The binder, a nanobody, covered a mostly helical, largely hydrophobic surface on an Hpt domain protein from Comamonadaceae. The structures and binding effects described here, however plausible, were computed and not measured.

Target sequence: MSQTPQPIYLSIERAMEFIGDANGVLSLLKTLQQTLSDDLPRLQELLDKGEVYAANRILHQLKGFTPVFCVDSLVELVVQVEGMSKHAEASELRTAYAQLSPQLEALRQEVLDHLSRHSAA

Starting binder sequence: DVQLVESGGGLVQAGGSLRLSCAASGFTIDDYYMYWGRQAPGKGREWVSGIFPPLGAIAYASSVKGRFTISRDNAKNTLYLQMNNLKPEDTALYYCARKDVTPPFAVYWGQGTQVTVSS

This is the structural model for those sequences.
């Protein structure tokens, strides 16, 4: 397809396969945008403080929604980091999250950009 | 074993209502993406409505929005679809599905329950 640059991590095609309706996809993306905006700063804060159990709860939530909206590589990394959070020490988890964090921040921006171009009806 | 058993289908006049149930066993529905789909005779499968548990979000296909309501009862491990103001074009085999949220994203389907809407 002769397209403008596509998002790296967000997959609208996958969301359409899961949801099957464009309005449904937009509704769920609004929820995802709010969730990422609230949870990514909190997740970083929890990891900085060594609060592994609370961080695991946020990672578990991310593991639950990224398969609907995200490319496989991001989904797999979220699963890996969430799995580590069940057993790893805080320092080990922070190191693993450092690989994931930039991708989640990029995802957040991609969702915001998509929503700004497709204003909710 | 993952099992999904739909019930509540039947013959109904246009404008009527039905409530479908999907009893799940072998897993906890609260942990998975659960949805209703339908397949009309001679047509492909159509997504109808889903519940996305980590976000608590519910979405509907445009053709049923405002008429259908998805819900779940976690104590009974049961998914519901309340269908109001039914139309002949809603005639289909209705099935519930669990879609896994990790690769390979497997889908587990019930056998379905027939809904027939006469005019």
């Amino acid at each position: 397809m002769s397209q403008t640059p596509q998002p790296i991590y967000l997959s609208i095609e996958r969301a359409m396969e899961f949801i099957g309706d464009a309005n449904g996809v937009l509704s769920l993306l609004k929820t995802l945008q709010q969730t990422l905006s609230d949870d990514l700063p909190r997740l970083q804060e929890l990891l900085d403080k060594g609060e592994v159990y609370a961080a695991n709860r946020i990672l578990h939530q991310l593991k639950g929604f990224t398969p609907v909206f995200c490319v496989d590589s991001l989904v797999e990394l979220v699963v890996q980091v969430e799995g580590m959070s069940k057993h790893a020490e805080a320092s080990e988890l922070r190191t693993a999250y450092a690989q994931l964090s930039p991708q989640l921040e990029a995802l957040r921006q991609e969702v915001l950009d998509h929503l700004s171009r497709h204003s909710a009806a | 074993d993952v099992q999904l058993v739909e019930s509540g289908g039947g013959l109904v006049q246009a404008g009527g209502s039905l409530r479908l149930s999907c009893a799940a066993s072998g897993f906890t529905i609260d942990d998975y993406y659960m949805y209703w789909g339908r397949q009309a005779p001679g047509k492909g499968r159509e997504w109808v409505s889903g519940i996305f548990p980590p976000l608590g979000a519910i979405a509907y296909a445009s053709s049923v929005k405002g008429r259908f309501t998805i819900s779940r009862d976690n104590a009974k491990n049961t998914l519901y679809l309340q269908m109001n103001n039914l139309k002949p074009e809603d005639t289909a085999l209705y099935y519930c599905a669990r879609k896994d949220v990790t690769p390979p994203f497997a889908v587990y389907w019930g056998q379905g329950t027939q809904v027939t809407v006469s005019s």

Numbering is sequential along each chain, with no antibody scheme applied. Initially, the binder's CDR2 residues Phe52 and Leu55 rested on a target patch that included Leu28, Thr35, Phe65 and Val68, while binder Tyr33 and Lys99 lay against target Phe18.

## Candidate 1: Lys99 to tryptophan

Tryptophan in place of Lys99 was predicted to reduce affinity compared with the starting design. The CDR3 lysine had leaned on target Phe18, and the variant could not be placed reliably. The rigid indole may have been too bulky there.

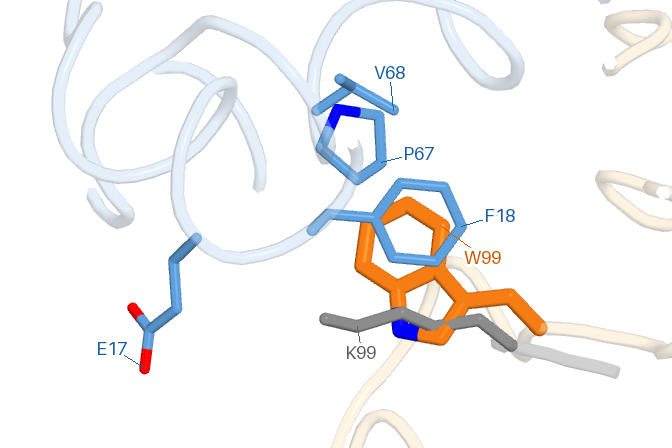
Tryptophan (orange) in place of Lys99 (gray), with target Glu17, Phe18, Pro67 and Val68 in blue. In every panel, a dashed line is a polar contact in that particular model; the description keeps to bonds found in a majority of the models.

## Candidate 2: Asp31 to serine

With serine in place of Asp31, predicted affinity held about level, so the starting design stayed. Neither side chain at this CDR1 position made lasting contact with the target.

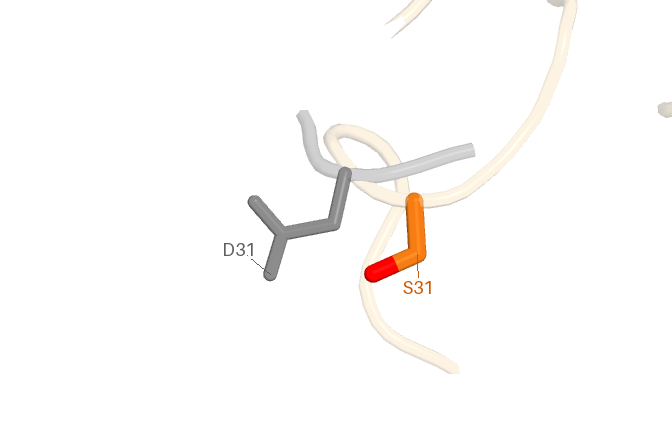
Serine in place of Asp31, with no target residue near enough to draw.

## Candidate 3: Ile29 to phenylalanine

Following the introduction of phenylalanine in place of Ile29, modelled binding was enhanced, and the substitution was kept. Neither residue steadily touched the target, but binder Phe52, Pro54 and Leu55 gained contacts with target Phe18, Phe65 and Leu32, respectively. The ring may have braced CDR1 and helped seat the neighbouring CDR2.

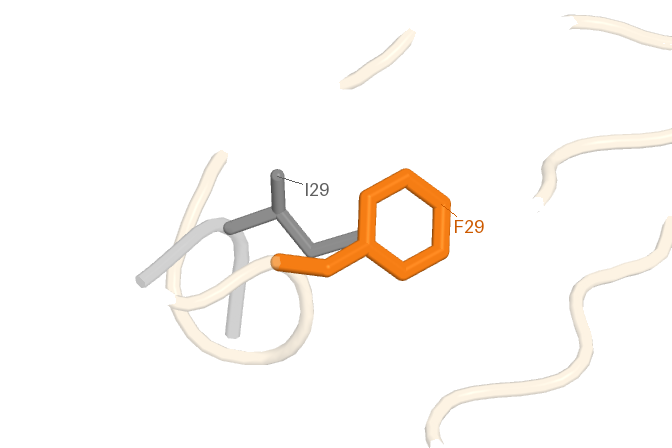
Phenylalanine in place of Ile29, with no target residue in drawing range.

## Candidate 4: Phe52 to tryptophan

The variant with tryptophan in place of Phe52 was predicted to perform worse than the best design so far. Tryptophan kept target Phe18, Phe65 and Val68 but lost Leu28 and Phe69, and binder Leu55 also lost target Phe69. The larger ring probably fitted this hydrophobic patch less closely.

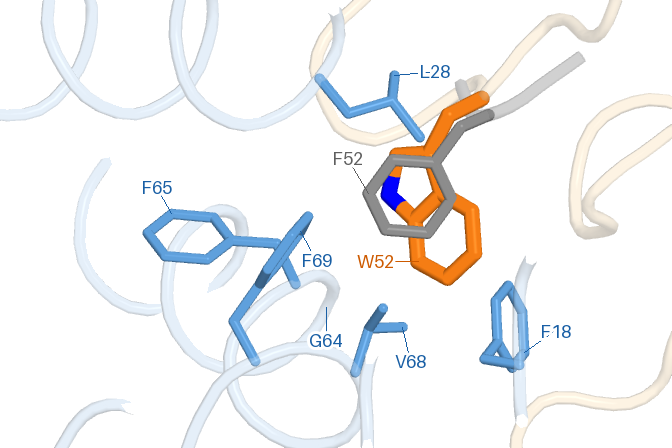
Tryptophan in place of Phe52, among target Phe18, Leu28, Phe65, Val68 and Phe69.

## Candidate 5: Lys99 to methionine

If the binder took on methionine in place of Lys99, its engagement was expected to suffer. Methionine kept target Phe18 and added Pro67 and Val68, but the binder shifted. Despite gains elsewhere, its Phe52 left target Phe18 and Phe69, and its Pro54 lost a backbone hydrogen bond to target Gln61. Extra hydrophobic contact apparently did not repay the disturbance to CDR2.

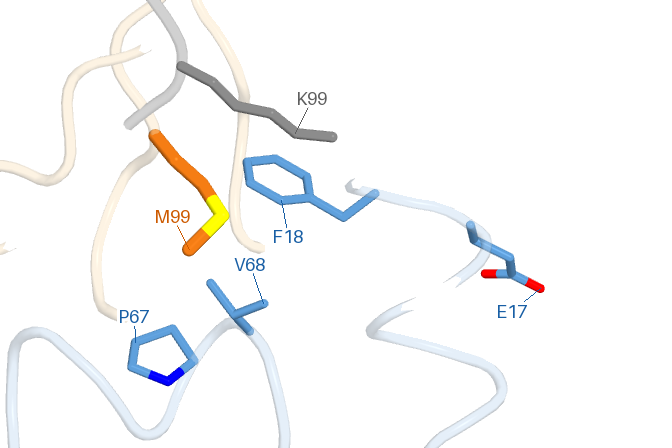
Methionine in place of Lys99, beside target Glu17, Phe18, Pro67 and Val68.

## Candidate 6: Leu55 to proline

Proline in place of Leu55 was predicted to lower affinity relative to the best design so far. Leucine had reached target Leu32, Thr35, Phe65 and Phe69, whereas proline met only Gln61. The binder moved and its Pro54 hydrogen bond broke, plausibly reflecting proline's short reach and constrained backbone.

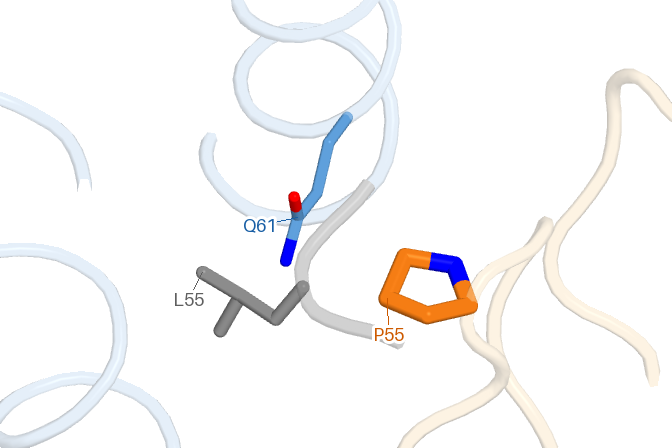
Proline in place of Leu55 near target Gln61, with the old binder laid onto the new pose.

## Candidate 7: Tyr33 to leucine

When leucine was put in place of Tyr33, computed affinity fell. The CDR1 tyrosine had spanned target Phe18 and Ile19, but leucine reached only Phe18. The binder shifted, gaining some contacts, mainly in CDR3, while losing the Pro54 hydrogen bond and part of its CDR2 packing. The broad ring may have helped set its orientation.

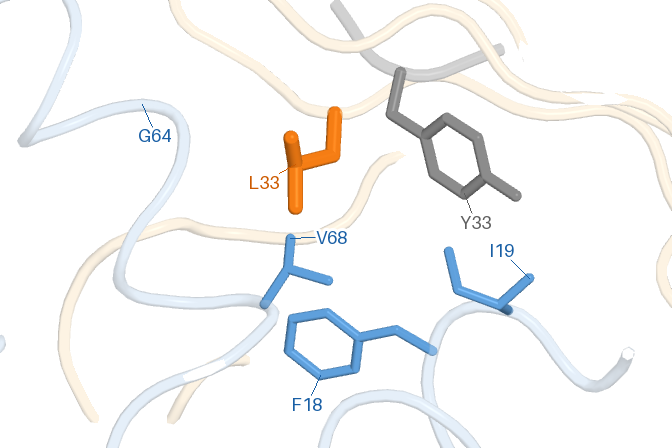
Leucine in place of Tyr33, with target Phe18, Ile19, Gly64 and Val68.

## Candidate 8: Lys99 to tyrosine

After tyrosine was introduced in place of Lys99, predicted binding was greatly reduced. Lysine had rested on target Phe18, while tyrosine, like tryptophan, gave no dependable binding arrangement. This suggested that the position accommodated aromatic rings poorly.

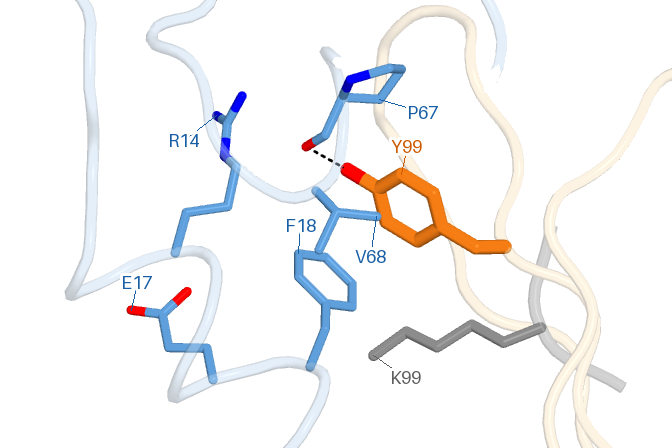
Tyrosine in place of Lys99, with target Arg14, Glu17, Phe18, Pro67 and Val68.

## Candidate 9: Asp31 to histidine

The variant with histidine in place of Asp31 outperformed the best design so far in the predictions and was carried forward. Neither residue held a steady target contact, so contacts did not explain the gain. Removing the negative charge seemed insufficient, since serine had done that without benefit.

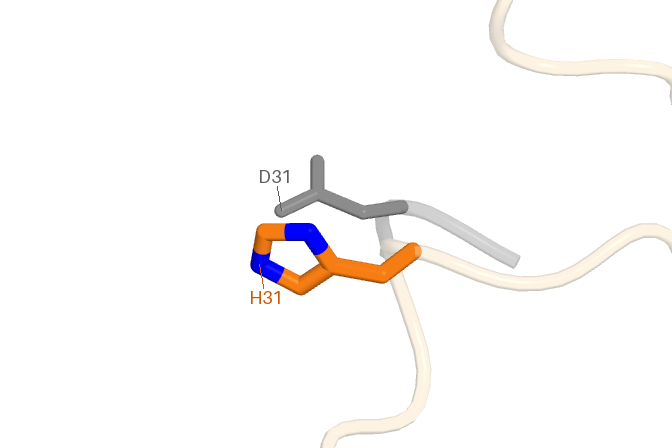
Histidine in place of Asp31, with no target residue close enough to show.

## Candidate 10: Val101 to isoleucine

If the binder carried isoleucine in place of Val101, its engagement was expected to stay about the same. The longer CDR3 side chain kept target Phe18 and added Val68, but the extra contact brought no evident advantage, and valine was retained.

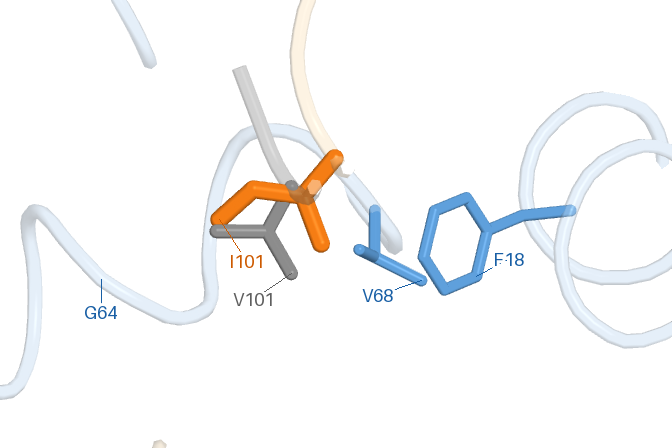
Isoleucine in place of Val101, near target Phe18, Gly64 and Val68.

## Candidate 11: Phe52 to methionine

Methionine in place of Phe52 was predicted to weaken affinity compared with the best design so far. It kept target Leu28 and Val68 but lost Phe65 and Phe69, and the binder's Pro54 hydrogen bond disappeared. Together with the tryptophan result, this suggested that the patch suited a phenyl ring's particular shape.

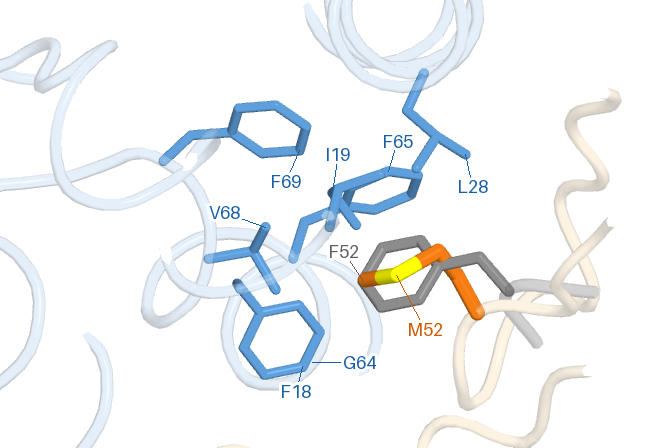
Methionine in place of Phe52, among target Phe18, Leu28, Phe65, Val68 and Phe69.

## Candidate 12: Leu55 to valine

With valine in place of Leu55, modelled affinity dropped. Valine gave up leucine's contacts with target Leu32, Thr35, Phe65 and Phe69 and merely grazed Gln61, while binder Pro54 lost its hydrogen bond. Though hydrophobic, valine was probably too short.

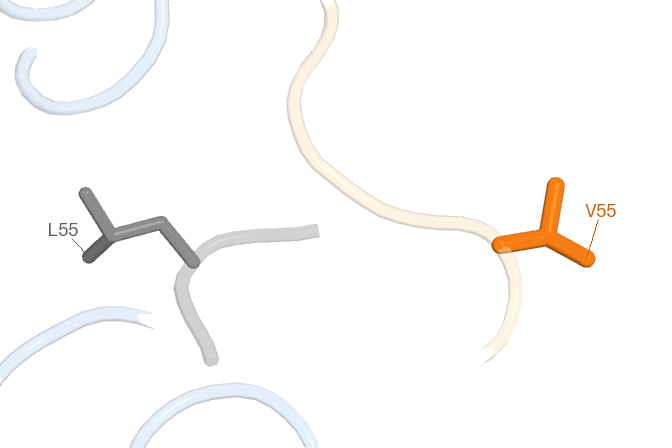
Valine in place of Leu55, with the old binder laid onto the new pose and no target residue near enough to draw.

## Candidate 13: Ile58 to threonine

Once threonine stood in place of Ile58, computed binding was sharply reduced. This CDR2 isoleucine had only brushed target Ser27, yet the variant found no reliable placement. So light a contact did not explain the loss; isoleucine may instead have supported the loop's shape.

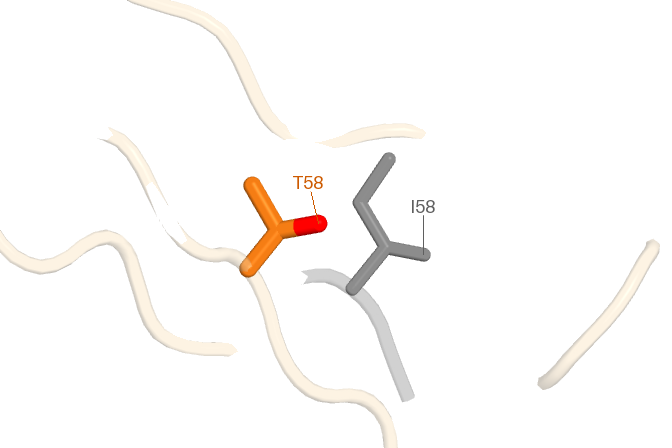
Threonine in place of Ile58, with no target residue in drawing range.

## Candidate 14: Tyr33 to glutamate

The variant with glutamate in place of Tyr33 was predicted to perform far worse than the best design so far. No convincing complex emerged, perhaps because a charged group was ill suited to covering the nonpolar target Phe18 and Ile19, where tyrosine had lain.

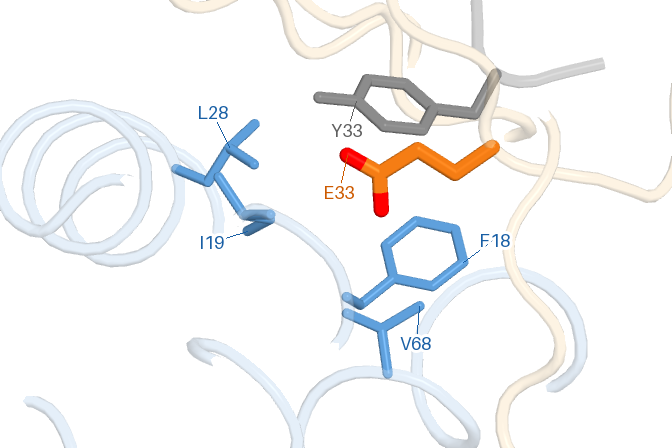
Glutamate in place of Tyr33, with target Phe18, Ile19, Leu28 and Val68.

## Candidate 15: Pro104 to aspartate

When the binder took on aspartate in place of Pro104, its engagement was expected to improve, and the substitution was kept. Neither residue touched the target consistently, but binder Val101 gained contact with target Pro67, and binder Phe105 with target Glu17. Replacing proline may have freed CDR3 to settle against the surface.

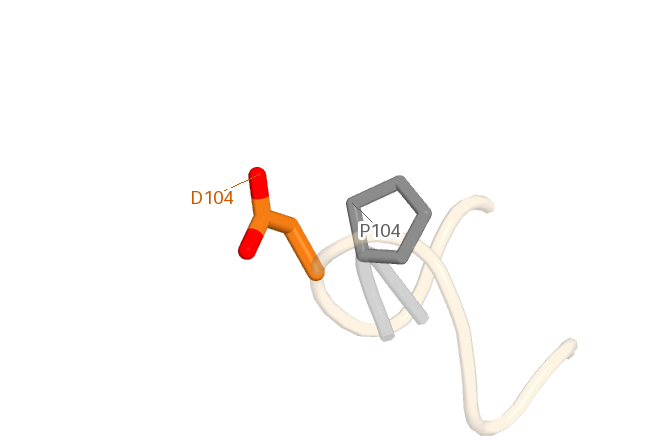
Aspartate in place of Pro104, with no target residue close enough to show.

## Candidate 16: Leu55 to valine, alongside Asp104

Valine in place of Leu55, now in the binder carrying Asp104, was predicted to reduce affinity greatly. Of leucine's target partners, it kept Phe65 but lost Leu32, Thr35 and Phe69, and binder Pro54 again lost its bond to target Gln61. Insufficient reach remained the likely cause.

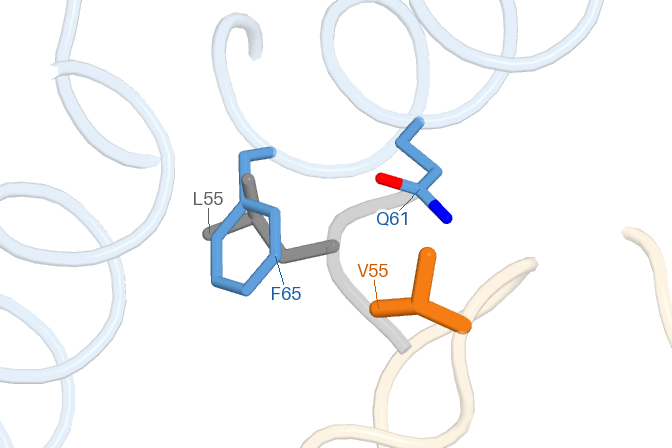
Valine in place of Leu55 near target Gln61 and Phe65, with the old binder laid onto the new pose.

## The resulting design

The best design overall was candidate 15, combining phenylalanine in place of Ile29, histidine in place of Asp31 and aspartate in place of Pro104. It was predicted to bind far better than the start, with moderate confidence in the modelled interface.

Final binder sequence: DVQLVESGGGLVQAGGSLRLSCAASGFTFDHYYMYWGRQAPGKGREWVSGIFPPLGAIAYASSVKGRFTISRDNAKNTLYLQMNNLKPEDTALYYCARKDVTPDFAVYWGQGTQVTVSS

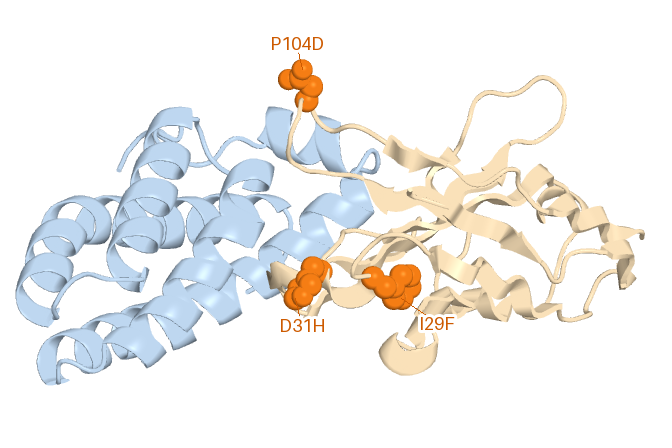
The whole final complex, with the target pale blue, the binder pale orange and the substituted side chains as orange spheres.

## What the predictions favored

The predictions favored a closely fitted hydrophobic CDR2: phenylalanine at 52 against target Phe18, Leu28, Phe65, Val68 and Phe69, leucine at 55 reaching target Leu32, Thr35, Phe65 and Phe69, and the Pro54 backbone bonded to target Gln61. Around target Phe18, they preferred the binder's aromatic Tyr33 and slender Lys99, which in the final model hydrogen-bonded to the backbone of target Glu17 and Phe18. Binder Trp47, Val101 and Phe105 extended the packing.

They disfavored tryptophan or methionine at binder position 52, shorter residues at 55, leucine or glutamate at 33, aromatics or methionine at 99, and threonine at 58. Every predicted gain came from a loop position without steady target contact, which favored preserving the contacting side chains and varying the residues around them.